# Nanobody mutations against a Phyllobacteriaceae beta strand repeat protein

The target was an autotransporter-associated beta strand repeat-containing protein from Phyllobacteriaceae.

Target sequence: IVNSGTIRAGAGADAIGWLPSVTPTTGVIRLELQDGSQIFGNVVANATATTDRLRLSGTGFSILDGSIGSAGQYRNFDIFEKTGSGTWALTADNTATTNWDIQQGTLQLGNGGTSGSIIGDVVNAGTLAFNRSDVLTYGGVISGTGTVSQIGSGTTILTGANN

Starting nanobody, numbered sequentially: QVQLQESGGGLVQAGGSLRLSCAASGSSFRNYNMGWYRQAPGKLRELVAAIKATGGIAYADSVKGRFTISRDNAKNTVYLQMNSLKAEDTAVYYCNALRILGSERYDYWGQGTQVTVSS

Computed backbone of the complex, before any changes:
């Protein structure tokens, strides 16, 4: 599924759901969110799959305001990628462990406020940006050849074993 | 590098219970999807239960309602509580740790622990 428009579920329904297959290990969701993508309702991937992918792409600026994890909006994904030359700002404080592969462009934590964080490691070949107005402590390991930028007015404290 | 050590297997009568443990050594346990697989003689290895780093839990249909997977990230340990055991649950049970990041796949297996359910 590649989305650059609006997907909206009815009240209490999932916006995107994995349909059971005859073979319980075969249902895989690959979701790519491009510029202007908005999803209202939960996105529930296959809990038994190991390769459900959430990819943030495009060339502009976009905000992901839903949280990731089994209690969040984007559930049961395994692979998290940032691609494309644009920027995605994560504005939820994510408490589930997500490991991000930044292949191009910017993955931004926060958008000038006091929310937007991840738990987990980052392999970075683009830009990992911190854009918060408060103090944020990030404990994940950041690796790769890309840039780490502090662009917000606050302070970011890096405590992981970074290279 | 993750090393996995299963424990808790053994002989049990049908209807009984066992609790398997899998202790992980190495760093970054919280980043791994953890799972229990089993293999009976002459059968393919099959998923029993999984608990993802993101918190998602899955069970094979044959064990739903009887088995419970859990993890303790502070102790680097994953558990499988097996209740209402049946003869068809007899197998070697393997612990698995899986992490995919970028193009890298980190996939580790324990040596297995035998569970035998007698009638």
């Amino acid at each position: 599924i590649v989305n650059s428009g609006t997907i909206r579920a009815g009240a209490g329904a999932d916006a995107i759901g994995w349909l059971p297959s005859v073979t319980p290990t075969t249902g895989v969701i690959r979701l790519e969110l491009q510029d202007g993508s908005q999803i209202f309702g939960n996105v529930v991937a296959n809990a038994t799959a190991t390769t459900d992918r959430l990819r943030l792409s495009g060339t502009g600026f976009s905000i992901l305001d839903g949280s990731i994890g089994s209690a969040g909006q984007y559930r049961n994904f395994d692979i998290f990628e940032k691609t494309g030359s644009g920027t995605w700002a994560l504005t939820a404080d994510n408490t589930a462990t997500t490991n991000w592969d930044i292949q191009q462009g910017t993955l931004q934590l926060g958008n000038g406020g006091t929310s937007g964080s991840i738990i987990g490691d980052v392999v970075n070949a683009g830009t990992l940006a911190f854009n918060r107005s408060d103090v944020l402590t990030y404990g994940g390991v950041i690796s790769g050849t890309g840039t780490v930028s502090q662009i917000g007015s606050g302070t970011t404290i890096l405590t992981g074993a970074n290279n | 590098q993750v090393q996995l050590q299963e424990s808790g297997g053994g002989l049990v009568q049908a209807g009984g219970s066992l609790r398997l443990s899998c202790a992980a050594s190495g760093s970054s346990f919280r980043n791994y999807n953890m799972g229990w697989y089993r293999q009976a003689p002459g059968k393919l290895r099959e998923l029993v239960a999984a608990i993802k780093a993101t918190g998602g839990i899955a069970y094979a249909d044959s064990v739903k309602g009887r088995f419970t997977i859990s993890r303790d990230n502070a102790k680097n340990t994953v558990y499988l509580q097996m209740n209402s055991l049946k003869a068809e649950d007899t197998a070697v049970y393997y612990c698995n740790a899986l992490r995919i990041l970028g193009s890298e796949r980190y996939d580790y297996w324990g040596q297995g622990t035998q569970v035998t359910v007698s009638s």

All structures and mutation effects here were computed rather than measured.

## CDR3 and CDR2 side chains

With I57L, L101I and E104T, predicted affinity increased over the starting nanobody. In CDR3, Ile101 kept leucine's packing against the target's Asn99, Trp100 and Val123 but lost Asp101. Binder position 57 still only grazed target Ala47, and position 104 had no steady contact either way. The contacts did not explain the gain, and all three mutations went into the working design.

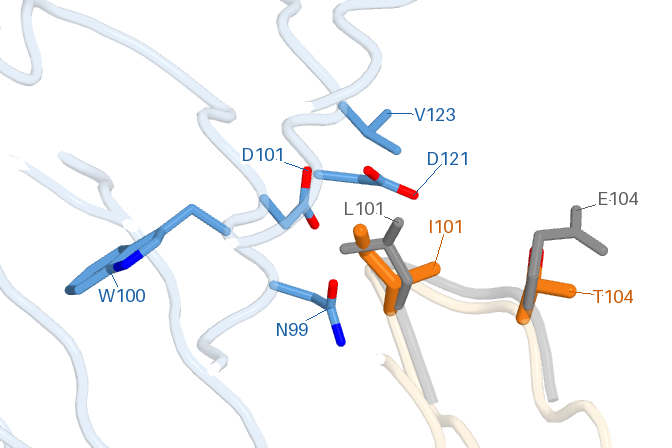
L101I and E104T with target Asn99, Trp100, Asp101 and Val123; old side chains are gray, new ones orange and target residues blue. The close-ups each come from a single predicted structure, whose polar contacts are dashed; the text follows the consensus of the predictions, so the two can differ.

The computed binding call for K52S was a large loss. Lys52 in CDR2 had formed a salt bridge with target Asp78, hydrogen-bonded to the Ala49 backbone and packed against Ala47 and Asn76. Serine has neither that reach nor that charge, which probably explains why no reliable pose emerged.

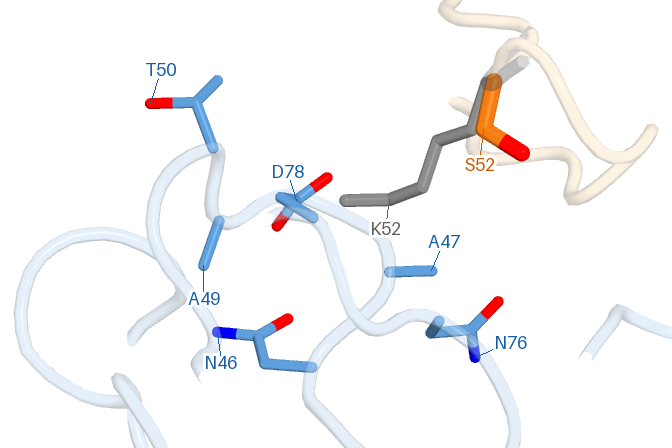
K52S laid onto the earlier pose, with target Ala47, Ala49, Asn76 and Asp78.

In silico, affinity of the K52G, L57F variant fell far below the working design's. Again the nanobody could not be placed with confidence. Leu57 had hardly touched the target, so removing the lysine was the likelier cause, though phenylalanine was not tested alone.

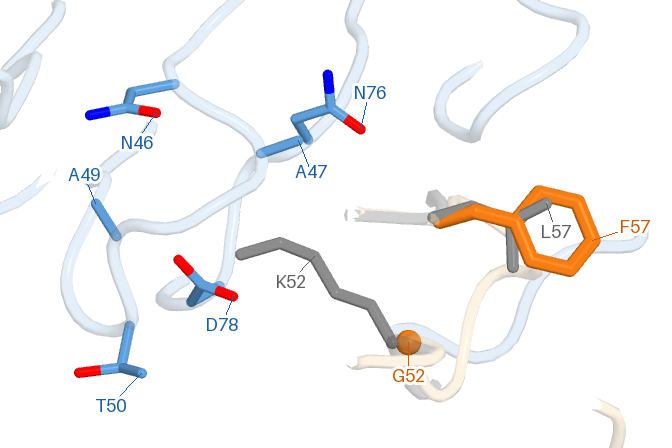
K52G and L57F laid onto the earlier pose, with target Ala47, Ala49 and Asp78.

Predicted affinity dropped sharply following S28Y, G56H and I101R. There was no dependable pose to inspect. Arginine put a charge where the binder had packed against target Trp100 and Val123, and rings replaced two small residues at the rim. Any of these could have been responsible.

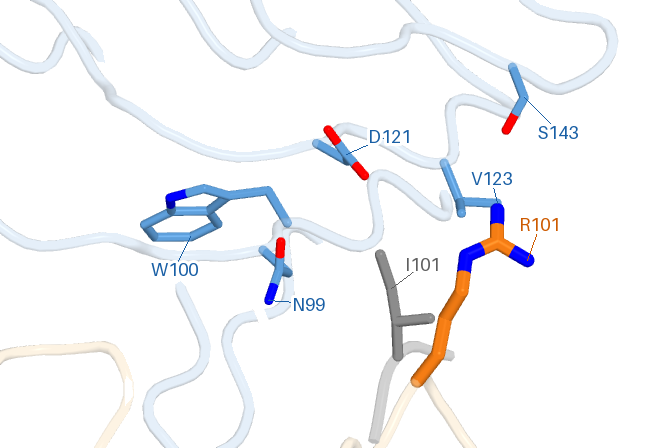
I101R laid onto the earlier pose, with target Asn99, Trp100 and Val123.

For R30V, A53D and G55T, the predicted result was a large loss. Binder Ala53 had packed against target Thr97 and shared a backbone hydrogen bond with it, while Gly55's backbone had bonded to target Ser70. Arg30 had been peripheral. Charge or branching may have disturbed this close approach, but no trustworthy pose was available to show it.

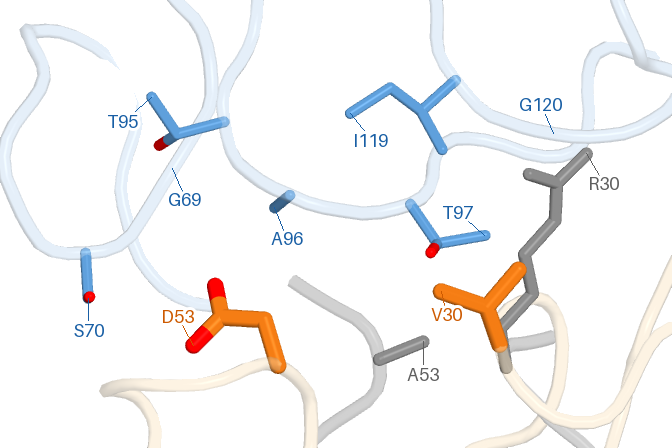
A53D and R30V with target Ser70, Thr97 and Ile119.

## Around the target's Thr97, Asn99 and Asp121

The R99Y variant's modelled affinity improved greatly over the working design. The binder's Arg99 had made a salt bridge with target Asp121, whereas tyrosine packed against target Asn99. Arg30 in CDR1 took over the bridge and packed on target Thr97, although Asn31 lost a backbone hydrogen bond. The ring may have suited this surface better while another residue served the acid. Tyr99 was carried forward.

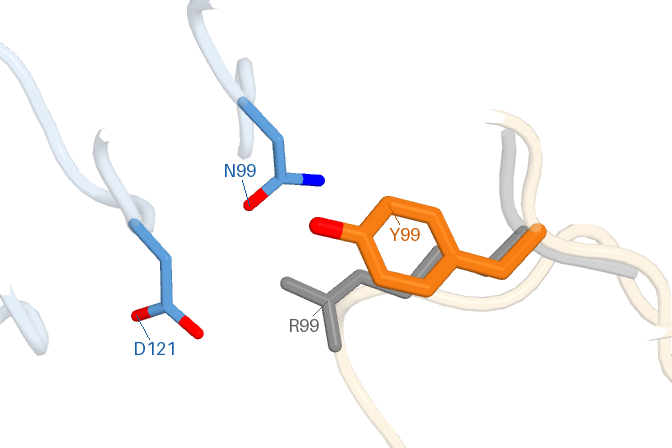
R99Y with target Asn99 and Asp121.

Following S28M, A53S and G55K, predicted affinity decreased. Ser53 added hydrogen bonds to the target's Thr97 backbone, but Met28 and Lys55 only brushed the surface, and binder Lys52 stopped packing against Asn76. The long side chains seemed to offer little in return, and the set was dropped.

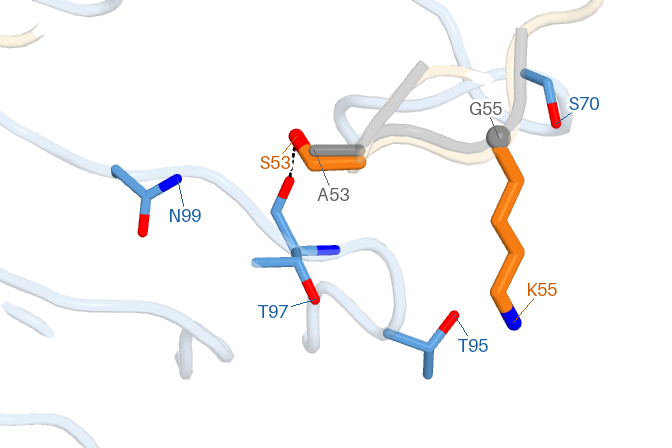
A53S and G55K with target Ser70, Thr95 and Thr97.

The computed call for G55N with I101W was a large loss. Asn55 stayed marginal near target Ser70. Trp101 kept target Val123 but left Asn99 for Val122 and Ser143, and the binder lost its Arg30 salt bridge and Asn33's hydrogen bond to Asp78. Despite new contacts elsewhere, the bulky indole may have pushed the loops out of position.

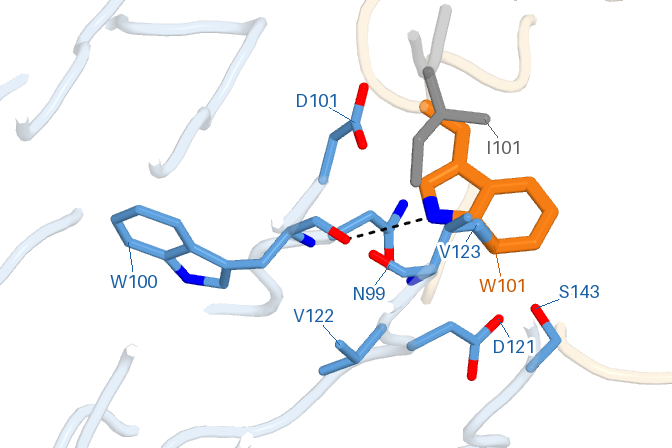
I101W with target Asn99, Val122, Val123 and Ser143.

With I101V alone, modelled affinity declined relative to the working design. Valine still packed against target Val123 but no longer against Asn99. One carbon shorter than isoleucine, it was apparently too small to span the patch.

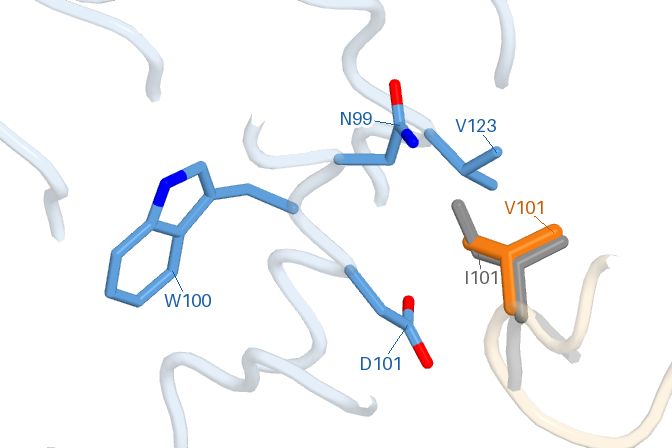
I101V with target Asn99, Trp100 and Val123.

Predicted affinity increased following S28G and Y106R. Ser28 had only skimmed target Asp121, and neither new residue made steady contact, so the effect was probably indirect. The backbones of binder Asn31 and Ile100 now hydrogen-bonded to target Asn99, and Tyr99 bonded to Asp121, while Arg30's salt bridge and some CDR1 packing disappeared. Both mutations joined the working design.

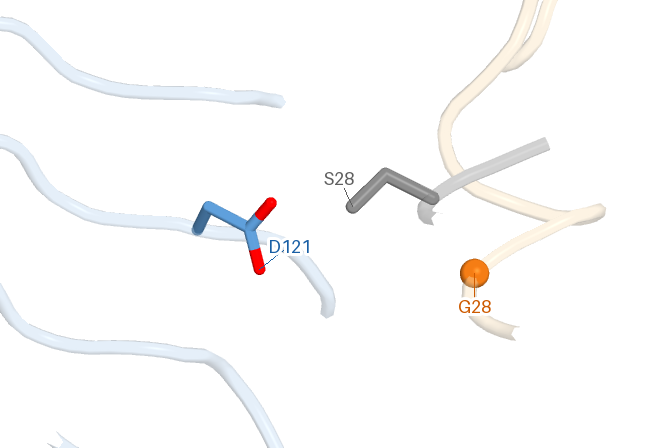
S28G with target Asp121.

The binding prediction for A53S with G55N was a gain. Ser53 kept alanine's contacts with target Thr97 and added a hydrogen bond to its backbone, as a small hydroxyl side chain can. Asn55 preserved glycine's backbone bond to target Ser70. Both were kept. Each had appeared earlier in a losing combination, which shows how little a group's result says about one member.

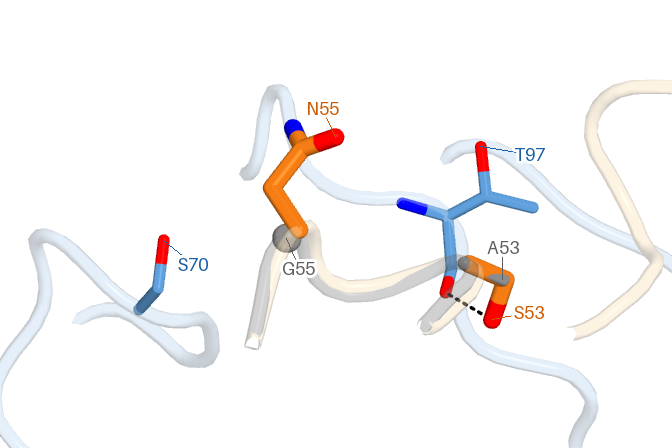
A53S and G55N with target Ser70 and Thr97.

In silico, the N31T, L98E, I101D variant's affinity declined steeply. No credible pose was found. Binder Asn31 had hydrogen-bonded to target Asn99 and Asp121, Leu98 had packed on Thr50, and Ile101 had covered the Trp100 and Val123 patch. Two new acids facing a target that already presents aspartates plausibly added repulsion to the lost packing.

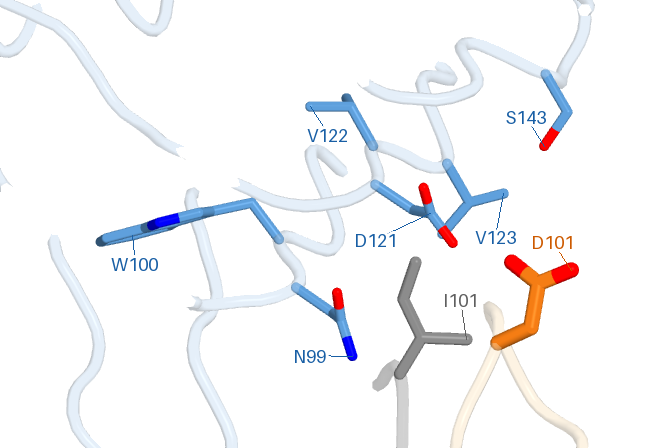
I101D laid onto the earlier pose, with target Trp100, Asp121 and Val123.

## The CDR2 turn and neighbouring loops

Following G56Y, predicted affinity decreased sharply. Glycine had sat lightly by target Ser70 and Asn76, and tyrosine packed against Ala47 and Asn76. However, binder Lys52 lost its packing on Ala47, and Asn55 lost its bond to Ser70. The ring probably displaced more valuable contacts, or the turn needed glycine's backbone freedom.

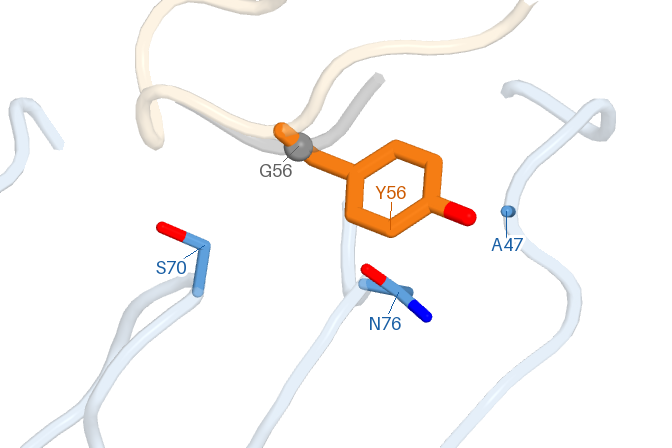
G56Y with target Ala47, Ser70 and Asn76.

The modelled call for S53E with G56M was a large loss. Glu53 gave up serine's bonds to target Thr97 and packed on Ala96 instead, while Met56 lay against Gly69, Ser70 and Asn76. Binder Lys52 lost its hydrogen bonds to the Ala47 and Ala49 backbone, suggesting that the larger residues had shifted CDR2.

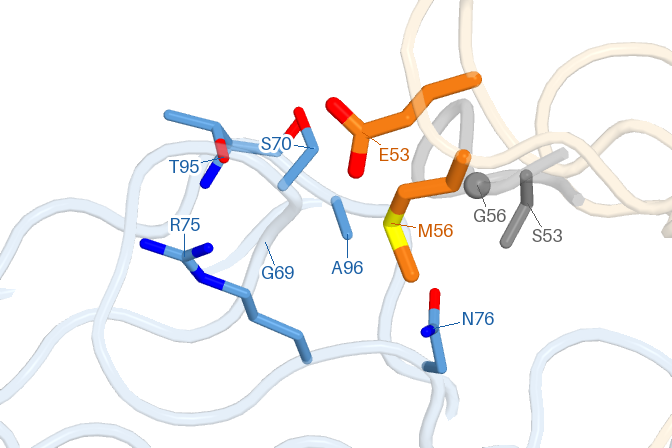
S53E and G56M, with the old binder laid onto the new pose, near target Gly69, Ser70, Asn76 and Ala96.

Computed affinity of the N33S, G56R, L57M variant fell far below the working design's. Binder positions 33 and 57 lost their faint contacts. Arg56 packed on target Ala47, Ser70 and Asn76 and hydrogen-bonded to Asn76, but Thr54 and Asn55 lost their backbone bonds to Ser70. As with tyrosine, new contacts at position 56 seemed to come at the neighbours' expense.

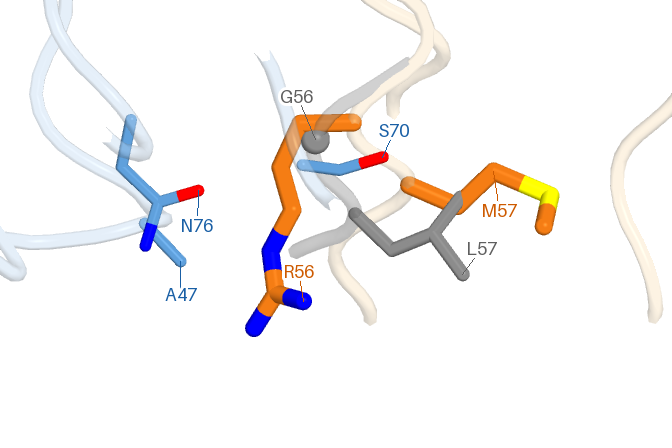
G56R and L57M with target Ala47, Ser70 and Asn76.

Predicted affinity decreased with Y99R and I101L, which restored two starting residues. Binder Arg99 replaced tyrosine's hydrogen bond to target Asp121 with a salt bridge. Leu101 kept the target's Asn99, Trp100 and Val123 but lost Asp121 and Val122. The result agreed with the earlier preference for tyrosine, though leucine may have contributed.

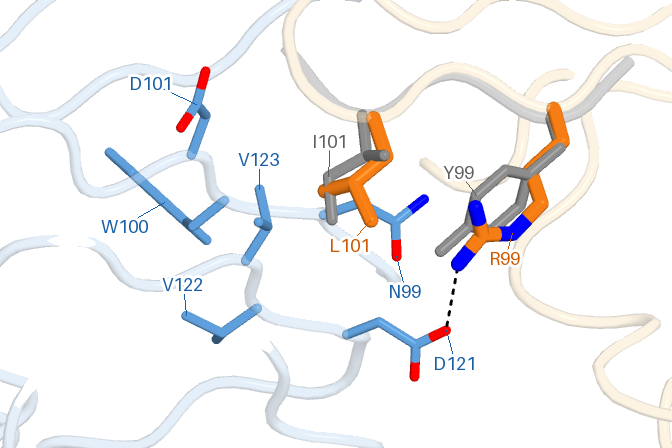
I101L and Y99R with target Asn99, Asp121, Val122 and Val123.

For N31P, T54K and A58V, the binding prediction was a large loss. Pro31, which cannot donate hydrogen bonds, lost all of asparagine's steady contacts. Lys54 gave up threonine's backbone bond to target Ser70 and its packing on Phe80, and binder Ser53 came away from Thr97. Val58's added packing on target Ala47 apparently could not offset disruption in both loops.

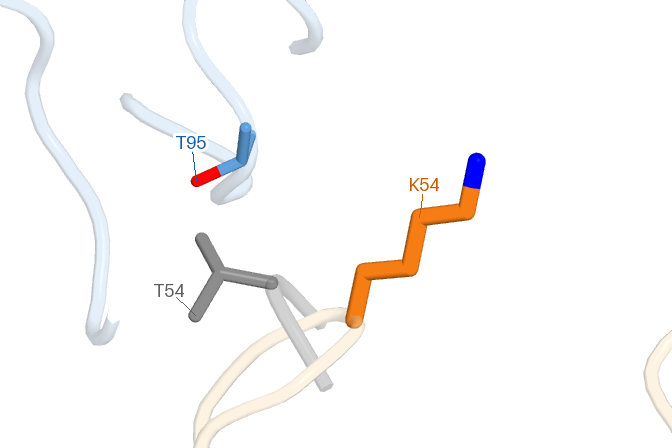
T54K, with the old binder laid onto the new pose, near target Thr95.

In silico, the R30N variant's affinity was on par with the working design. Arg30 had packed against target Ile119, whereas asparagine only grazed Thr97. That packing appeared dispensable, and the working design kept arginine.

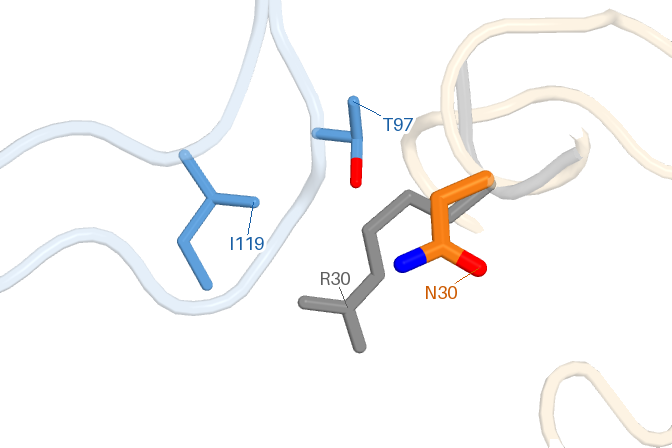
R30N with target Thr97 and Ile119.

## What this target wants from a binder

The best design carried S28G, A53S, G55N, I57L, R99Y, L101I, E104T and Y106R. It had a confidently modelled interface and was predicted to bind far better than the start.

Final sequence: QVQLQESGGGLVQAGGSLRLSCAASGSGFRNYNMGWYRQAPGKLRELVAAIKSTNGLAYADSVKGRFTISRDNAKNTVYLQMNSLKAEDTAVYYCNALYIIGSTRRDYWGQGTQVTVSS

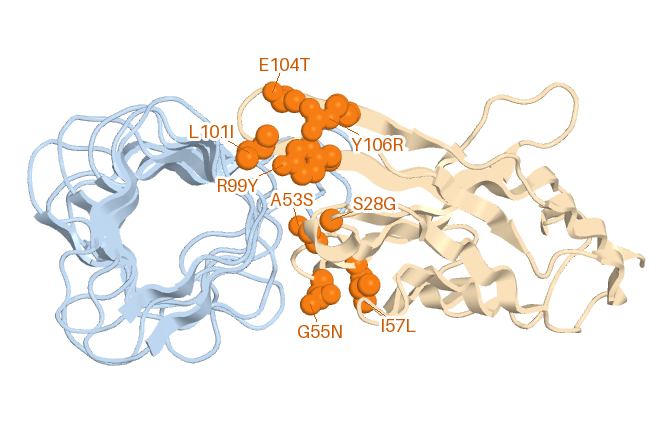
The final complex, with the target pale blue, the binder pale orange and side chains that differ from the start as orange spheres.

In CDR2, the predictions favored Lys52, whose length and charge reached target Asp78 and the Ala47 and Ala49 backbone. They also favored a compact turn, with a small residue at 53 against target Thr97, Thr54 against Ser70 and Phe80, and glycine at 56.

In CDR3, they favored tyrosine over arginine at 99, near target Asp121, and a medium aliphatic side chain at 101, preferably isoleucine, on the patch around target Trp100 and Val123. Binder Asn31 supplied hydrogen bonds to target Asn99 and Asp121, and Leu98 packed on Thr50, though neither was tested alone.

The predictions argued against shortening Lys52, adding bulk at 56 or shrinking Ile101. Acids at 53 and charged or very large residues at 101 appeared only in losing combinations. New contacts were a poor trade when they displaced the backbone hydrogen bonds that held CDR2 against the target.